# Fitting a minibinder to a bacterial DNA-binding protein

An isoleucine sits near the start of a helix in this target, a bacterial DNA-binding protein, offering a greasy side chain in a site with many polar and charged residues. Facing it is a 63-residue minibinder with three helices.

Target sequence: MAHDHKASTTASSGEADFRPPVEVAAAAEKGLKLREQFRRGGTTIGIARARDLKHRKSLSEKTVKRMVSYFARHSVDKRAENFGNDENPSAGYIAWLLWGGDAGQKWAEQHKAAIEKAKQSKMRRVKQH

Starting binder: MTIAELEAELRRLQRQKRASPGSDPDFDRLVTAALEVENEIDRAELEAELFTGAREYYARRAQ

Predicted complex (target, then binder):
Amino acid sequence: MAHDHKASTTASSGEADFRPPVEVAAAAEKGLKLREQFRRGGTTIGIARARDLKHRKSLSEKTVKRMVSYFARHSVDKRAENFGNDENPSAGYIAWLLWGGDAGQKWAEQHKAAIEKAKQSKMRRVKQH
Amino acid sequence: MTIAELEAELRRLQRQKRASPGSDPDFDRLVTAALEVENEIDRAELEAELFTGAREYYARRAQ
């Protein structure tokens, strides 16, 4: 695992480490605690996601894209009156936190944008050649 | 259930969820049901990706 001899020189197009920042890990940990306490919002995939985020494991590009897709599909869940209520959380709130919460949404969207920009630069280089 | 059947079920649940007020007790139930169907789709897609990868691997070795 520690055999990355030239990490910075080969990632010229922004293929950086997708390690979630501490605020994303904190949201995921909160989601796991609320899920344990209230027994809602948890799925096999969502709980596995939250564990990876809590431990700040480096994520794949595909996982980051899945996070962006998750947040896009589930933003409507914020309509619930108890979304954001730590004392009686909605299922959608707990699931949102398991996937990294608002911090996770921002972080994943930033990385998706960087991935897309890198693909556009590669496409222009191929076209000009 | 196939991925296509699960996706149809998810669309049905999402439509019901969108038609429900956030104050409706059924809203949280619909969110939970949608999460469960979505989890099934994610698992099925992962299984399909693993199967396709194996086929591509062996096809390359046969060349």

Every structure and binding outcome here is a computer prediction, not a measurement. Each variant is built on the working design, the best so far, and compared with it. Mutations are always in the binder.

## Helix 2 and its neighbors

The first variant combines G22->L, V31->F and N39->F. Loop residue G22 grazes target R79, A80 and E81. In helix 2, V31 rests on target D77, while N39 lies against target T43 and I45 and hydrogen-bonds to the I45 backbone. Is the prediction a stronger binder, a weaker binder or no change?

Result: A far weaker predicted binder, with no reliable placement on the target. The phenylalanines may crowd the interface, but no single mutation can be blamed.

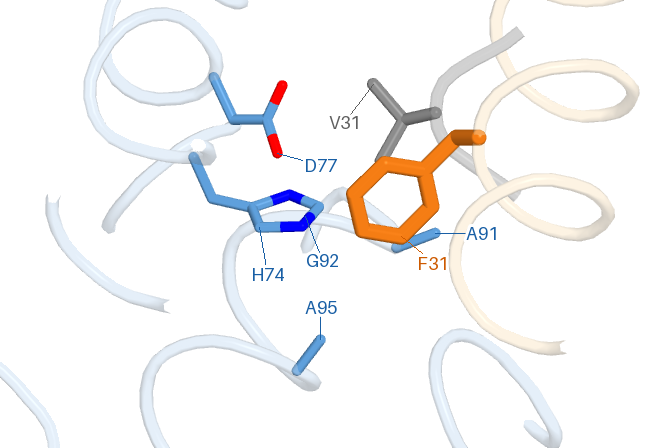
V31->F, with the old side chain gray, the new one orange, and target H74, D77, A91, G92 and A95 blue. Dashes in these pictures mark polar contacts in a single prediction; the discussion ignores those that don't recur across predictions.

Binder D42, in helix 2, only brushes target I45. What is D42->A likely to do to binding?

Result: Likely enhance it, and A42 joins the working design. The alanine settles against target I45, while binder R43 loses that contact. A methyl group probably suits this hydrophobic neighbor better than a carboxylate, which prefers water.

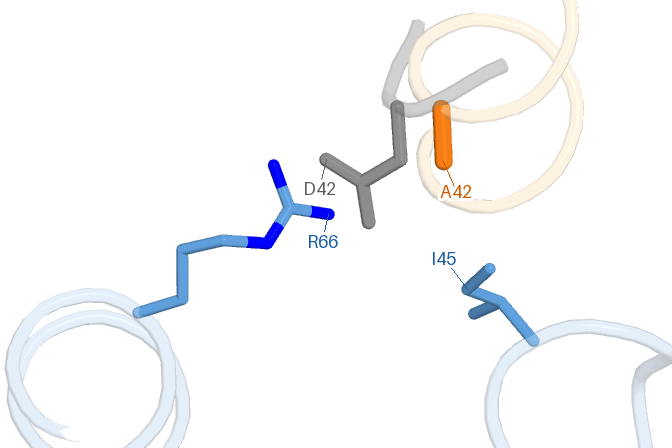
D42->A beside target I45 and R66.

Next come D28->P, L35->V and E38->A, all in helix 2. D28 skims target A80, N82 and S90, and L35 nestles among target G41, Y70, H74 and A95. E38 forms a salt bridge with target R73 and a hydrogen bond with H74. Does this variant hold the target more tightly?

Result: Seemingly not; its predicted grip loosens greatly, leaving no dependable model of the complex. Proline can disturb a helix, valine shortens the leucine's reach, and alanine cannot make the glutamate's polar bonds. Any of these could contribute.

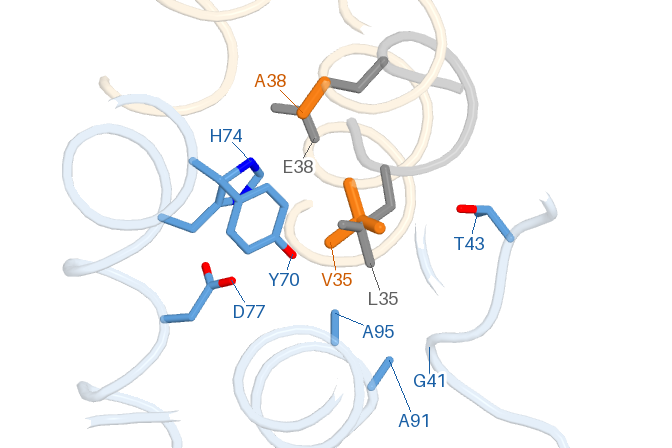
L35->V and E38->A, with target residues including G41, Y70, H74 and A95.

Now take Q14->W, G22->Y and N39->F. Q14, in helix 1, lightly touches target R73 and H74, and G22 grazes target R79 to E81. N39 contacts target T43 and hydrogen-bonds to the backbone of T44 and I45. Would you say this set raises binding?

Result: It doesn't; predicted binding falls sharply, and the binder's placement is uncertain. A second large loss involving N39->F casts suspicion on that ring, although both variants also replace G22.

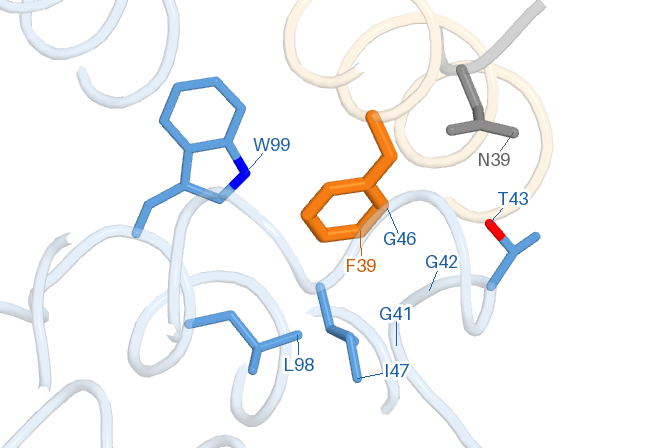
N39->F among target residues including G42, T43, G46 and W99.

Binder L50 lies in the loop after helix 2, without lasting target contact. Where does L50->G belong: stronger, weaker or unchanged?

Result: Essentially unchanged in the prediction, so the working design stays as it is. Glycine makes no steady contact either. Binder R61 gains packing with target A48 and a salt bridge to D52, without evident benefit.

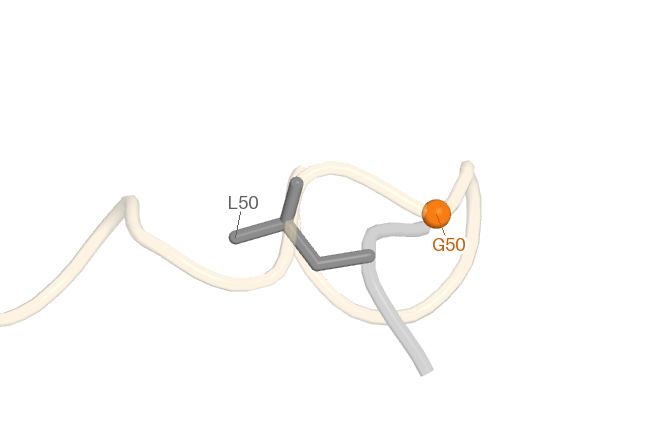
L50->G, with no target residue near enough to draw.

Consider N39->D, A42->L and E49->Y along helix 2. N39 bonds to the target backbone at T44 and I45, A42 leans on target I45, and E49 pairs with target K62. What is the likely effect on binding?

Result: Likely next to nothing, and none is kept. D39 preserves the backbone bonds and adds a hydrogen bond to target T43, as suits an aspartate at the start of a target helix. L42 reaches target I45, R66 and W99, but Y49 loses the salt bridge. Gains and losses may cancel.

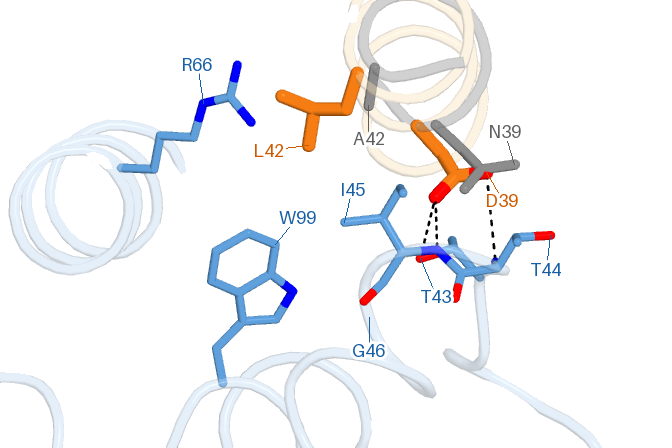
N39->D and A42->L with target T43 to G46, R66 and W99.

## Around the target's R79

Another variant carries Q14->N, R18->K and D28->S. Q14 just reaches target R73 and H74, and D28 skims target A80, N82 and S90. R18, in helix 1, bonds through its backbone to target R79. Does the binder hold on more tightly?

Result: Seemingly not; the modelled grip is much looser. K18 keeps the backbone bond, but N14 and S28 make no steady contact, and binder K17 stops packing against target D77. These modest changes do not readily explain so large a drop.

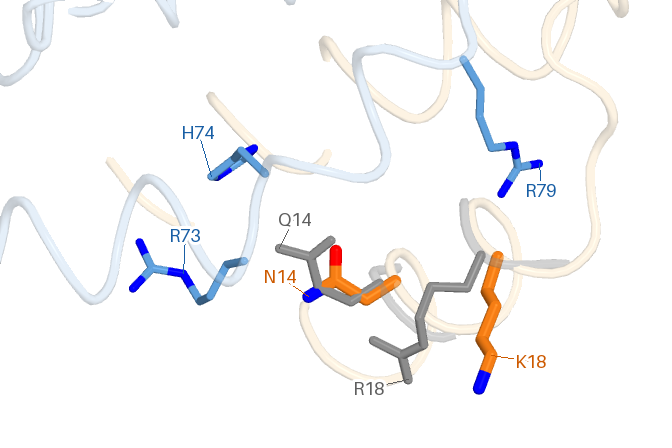
R18->K and Q14->N near target R73, H74 and R79.

Binder S20, in the loop after helix 1, also bonds through its backbone to target R79. Does S20->L raise binding?

Result: It does in the model, and L20 is carried forward. The backbone bond persists, and binder R18 now rests against target V76. The leucine side chain gains no target contact, so it may act indirectly, by shaping the loop.

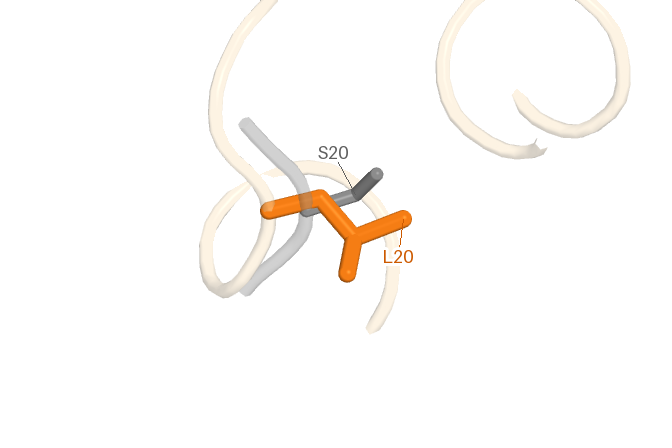
S20->L, with no target residue close enough to show.

## Along the target's H74 and I45

Take E38->S, R43->I and L50->G together. E38 pairs with target R73 and both touches and hydrogen-bonds to H74. Neither R43, in helix 2, nor L50 has a steady target partner. Would you sort this variant as stronger, weaker or unchanged?

Result: A stronger predicted binder, and all three mutations enter the working design. S38 keeps the hydrogen bond to target H74, and I43 takes over from binder A42 against target I45. Target R73 now engages helix 1, through a salt bridge with E7, packing with L10 and a bond from its backbone to Q14, although binder R18 and L35 each lose some contact.

The small serine may free target R73 for helix 1 while isoleucine supplies a hydrophobic match. Neither is tested alone, though L50->G by itself made little difference earlier.

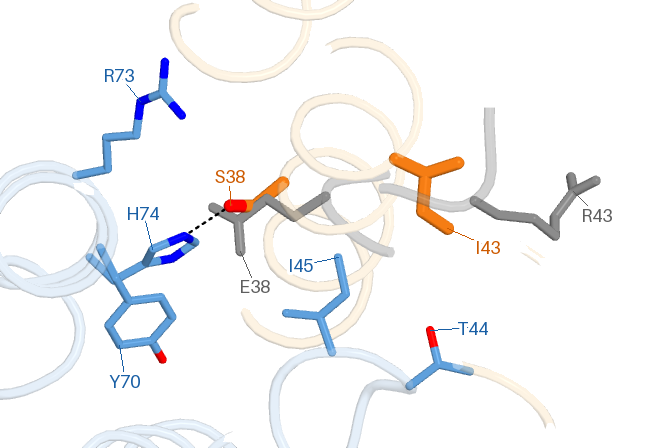
E38->S and R43->I with target T44, I45, Y70, R73 and H74.

Binder L46, in helix 2, lies against target R66. What is L46->Q likely to do to binding?

Result: Likely nothing much, so L46 stays. Glutamine touches the same arginine, suggesting that this contact does not require a hydrophobic residue.

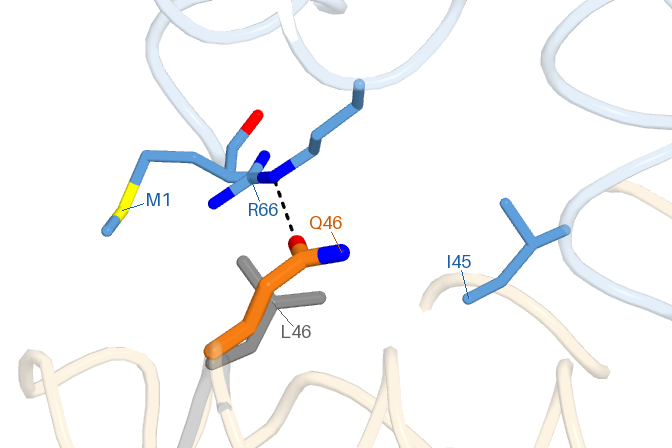
L46->Q near target M1, I45 and R66.

Binder L35 now sits among target G41, Y70 and A95. Does the L35->Q variant hold on more tightly?

Result: Seemingly not; its predicted grip stays similar, and leucine remains. Glutamine gives up the packing but hydrogen-bonds to the backbone of target G42, perhaps an even trade.

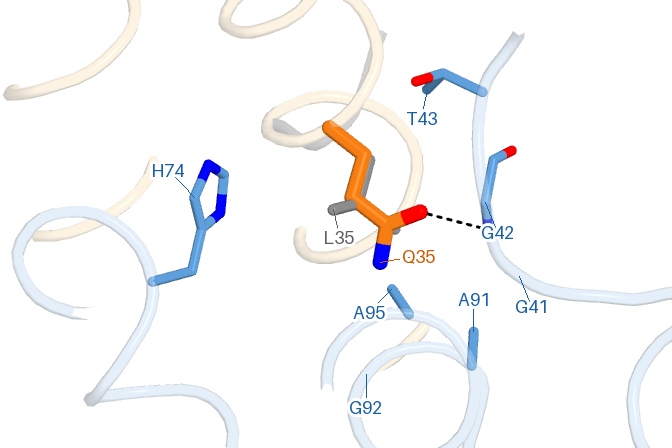
L35->Q among target residues including G41, G42, H74 and A95.

Now combine R18->Y, L20->K and N39->L. R18 touches target V76, and the L20 backbone bonds to target R79. N39 hydrogen-bonds to target T43, T44 and the I45 backbone. Would you say binding rises?

Result: It doesn't; computed binding is flat, and the set is dropped. Y18 contacts target V76 and R79, and K20 keeps the backbone bond. L39 still fits against target T43 and I45 without hydrogen bonds, so those bonds are either dispensable or offset by gains elsewhere.

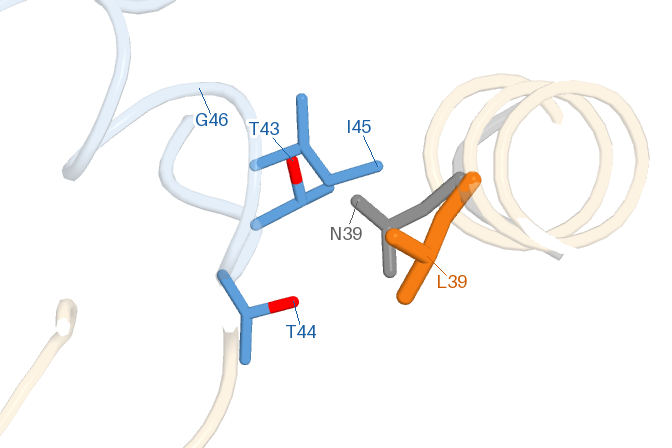
N39->L beside target T43, T44, I45 and G46.

Binder E36, in helix 2, makes only glancing contact with target G42 and T43. Is the charge reversal E36->R stronger, weaker or no different?

Result: No real change is predicted, and E36 stays. Arginine finds no lasting partner, so charge here probably matters little.

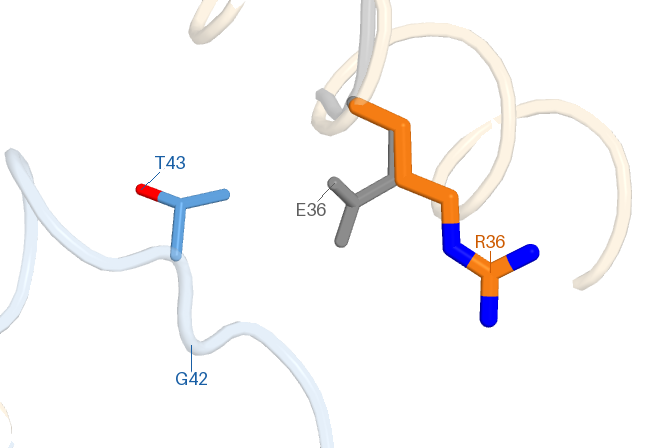
E36->R near target G42 and T43.

## Across the three helices

The next variant joins G22->W, V31->N and Y58->L. G22 shares a backbone-to-backbone hydrogen bond with target E81, and V31 meets target D77 and A91. Y58, in helix 3, covers target T44, I45 and A48. What is likely to happen to binding?

Result: Likely very little, and none is adopted. W22 keeps its bond and adds packing against target E81, while N31 makes only faint contact and L58 loses target A48. These effects may balance, and glycine does not appear essential at position 22.

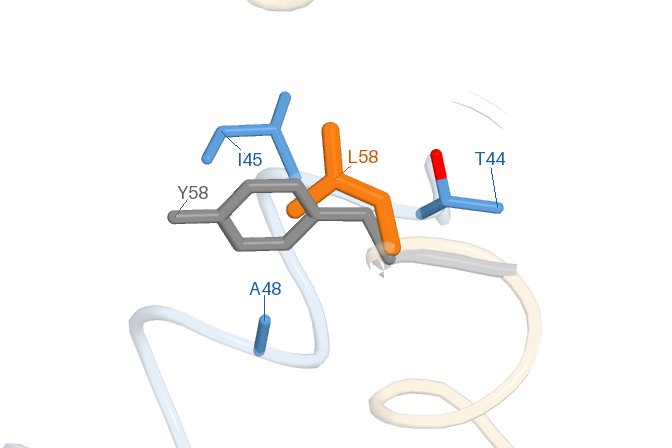
Y58->L with target T44, I45 and A48.

Consider E36->Y, N39->W and Q63->W. E36 grazes target G42 and T43, N39 hydrogen-bonds along target T43 to I45, and the backbone of terminal Q63 bonds to target R51. Does this variant grip more tightly?

Result: Seemingly not; its predicted hold weakens greatly. Y36 has no steady contact, and W63 keeps its backbone bond. W39 still touches target T43 and I45 and bonds to T44, but loses its other hydrogen bonds. Excess bulk at 39 would fit both the phenylalanine losses and the tolerance of aspartate and leucine, though it is never isolated.

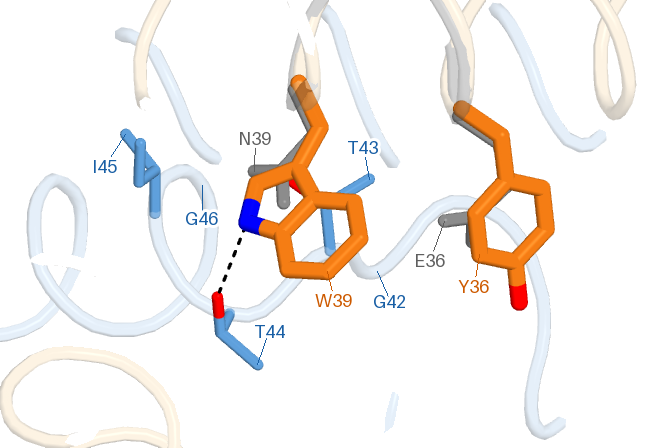
N39->W and E36->Y alongside target G42 to G46.

E36->T puts a shorter, uncharged side chain where glutamate brushes target G42 and T43. Does it raise binding?

Result: It doesn't; predicted binding is level, and the mutation is set aside. Like arginine, threonine makes no steady contact, as expected of a peripheral position.

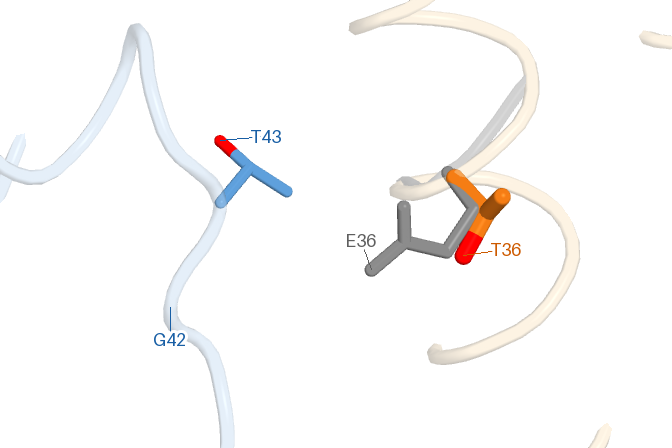
E36->T near target G42 and T43.

Binder K17, in helix 1, leans on target V76, forms a salt bridge with D77 and bonds through its backbone to R79. Which bin takes K17->I: stronger, weaker or no change?

Result: No appreciable change in the model, so K17 remains. Isoleucine keeps the packing and backbone bond but loses the salt bridge, which may therefore add little overall.

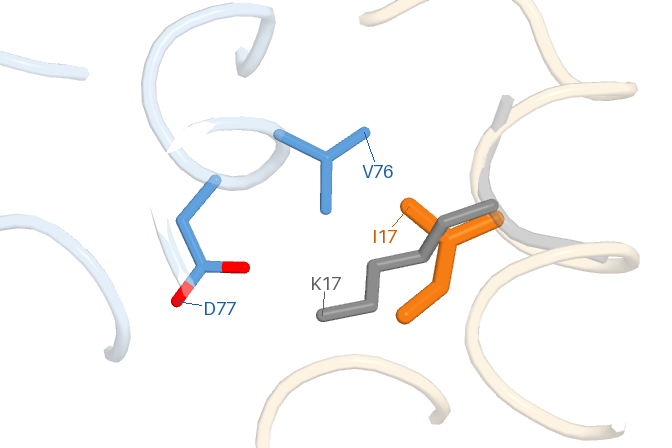
K17->I beside target V76 and D77.

Binder R61, in helix 3, touches target A48 and hydrogen-bonds to its backbone. It also pairs with target D52 and bonds through its own backbone to R51. What is R61->I likely to do to binding?

Result: Likely nothing of note, and R61 stays. Isoleucine retains the packing with target A48 and the bond to R51. The lost polar contacts may be worth little because water competes for them.

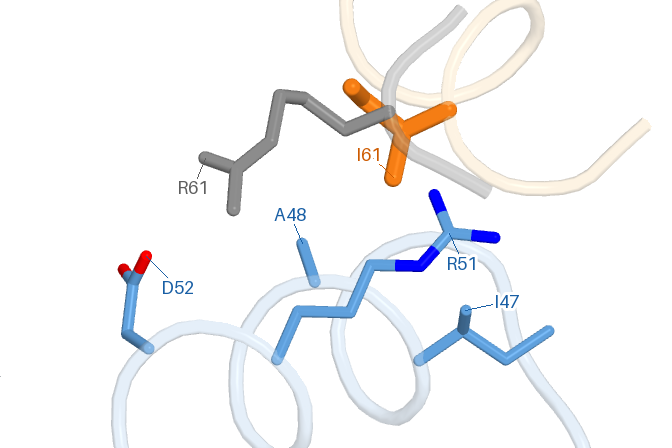
R61->I with target I47, A48, R51 and D52.

Take S23->R, T32->V and L46->W. Loop residue S23 rests on target E81; in helix 2, T32 scarcely reaches target A91 and L46 meets target R66. Does this variant hold on more tightly?

Result: Seemingly not; the computed grip is similar, and the working design stands. Those contacts persist, and W46 also reaches target M1 and A2. Binder D28 loses its bond to target A91 and L35 its contact with target G41, possibly offsetting any gain.

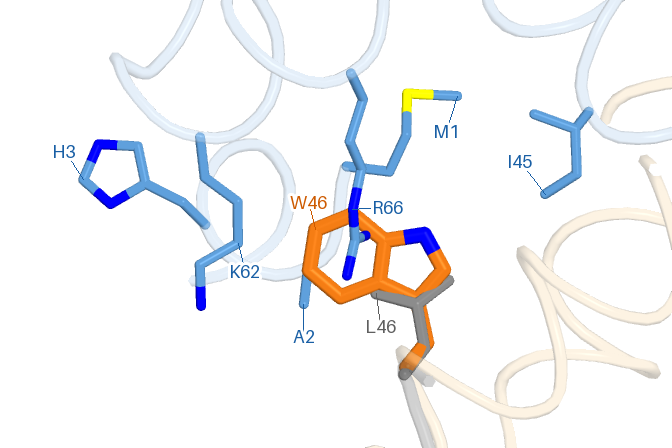
L46->W with target residues including M1, A2, K62 and R66.

## The whole interface

The best design carries S20->L, E38->S, D42->A, R43->I and L50->G. It is predicted to bind far better than the start, with a confidently modelled interface.

Final binder: MTIAELEAELRRLQRQKRALPGSDPDFDRLVTAALEVSNEIAIAELEAEGFTGAREYYARRAQ

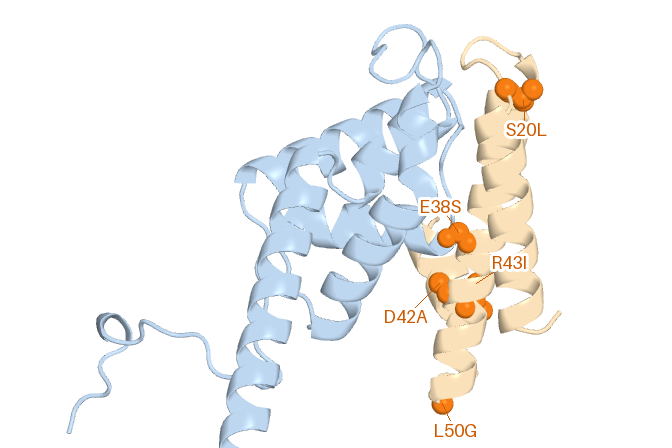
The final complex, with the target pale blue, the binder pale orange and side chains that differ from the start as orange spheres.

The predictions favor nonpolar side chains facing target I45, with alanine at binder position 42 and isoleucine at 43. The isoleucine's support comes jointly with serine at 38, which hydrogen-bonds to target H74 while binder E7, L10 and Q14 engage target R73. Leucine is favored at 20, in a loop whose backbone bonds to target R79 and E81.

Binder F27, V31 and L35 supply the central packing, and Y58, R61 and A62 cover the target helix that begins at T44. Position 39 suits a modest side chain, with asparagine or aspartate able to bond to that helix's exposed backbone. Single substitutions at binder positions 17, 35, 36, 46 and 61 leave predicted binding about the same.

The predictions disfavor variants with an aromatic ring at binder position 39, and those replacing Q14 or D28 or placing phenylalanine at 31. Each of these warnings rests on combined mutations, with the ring at 39 the most often repeated.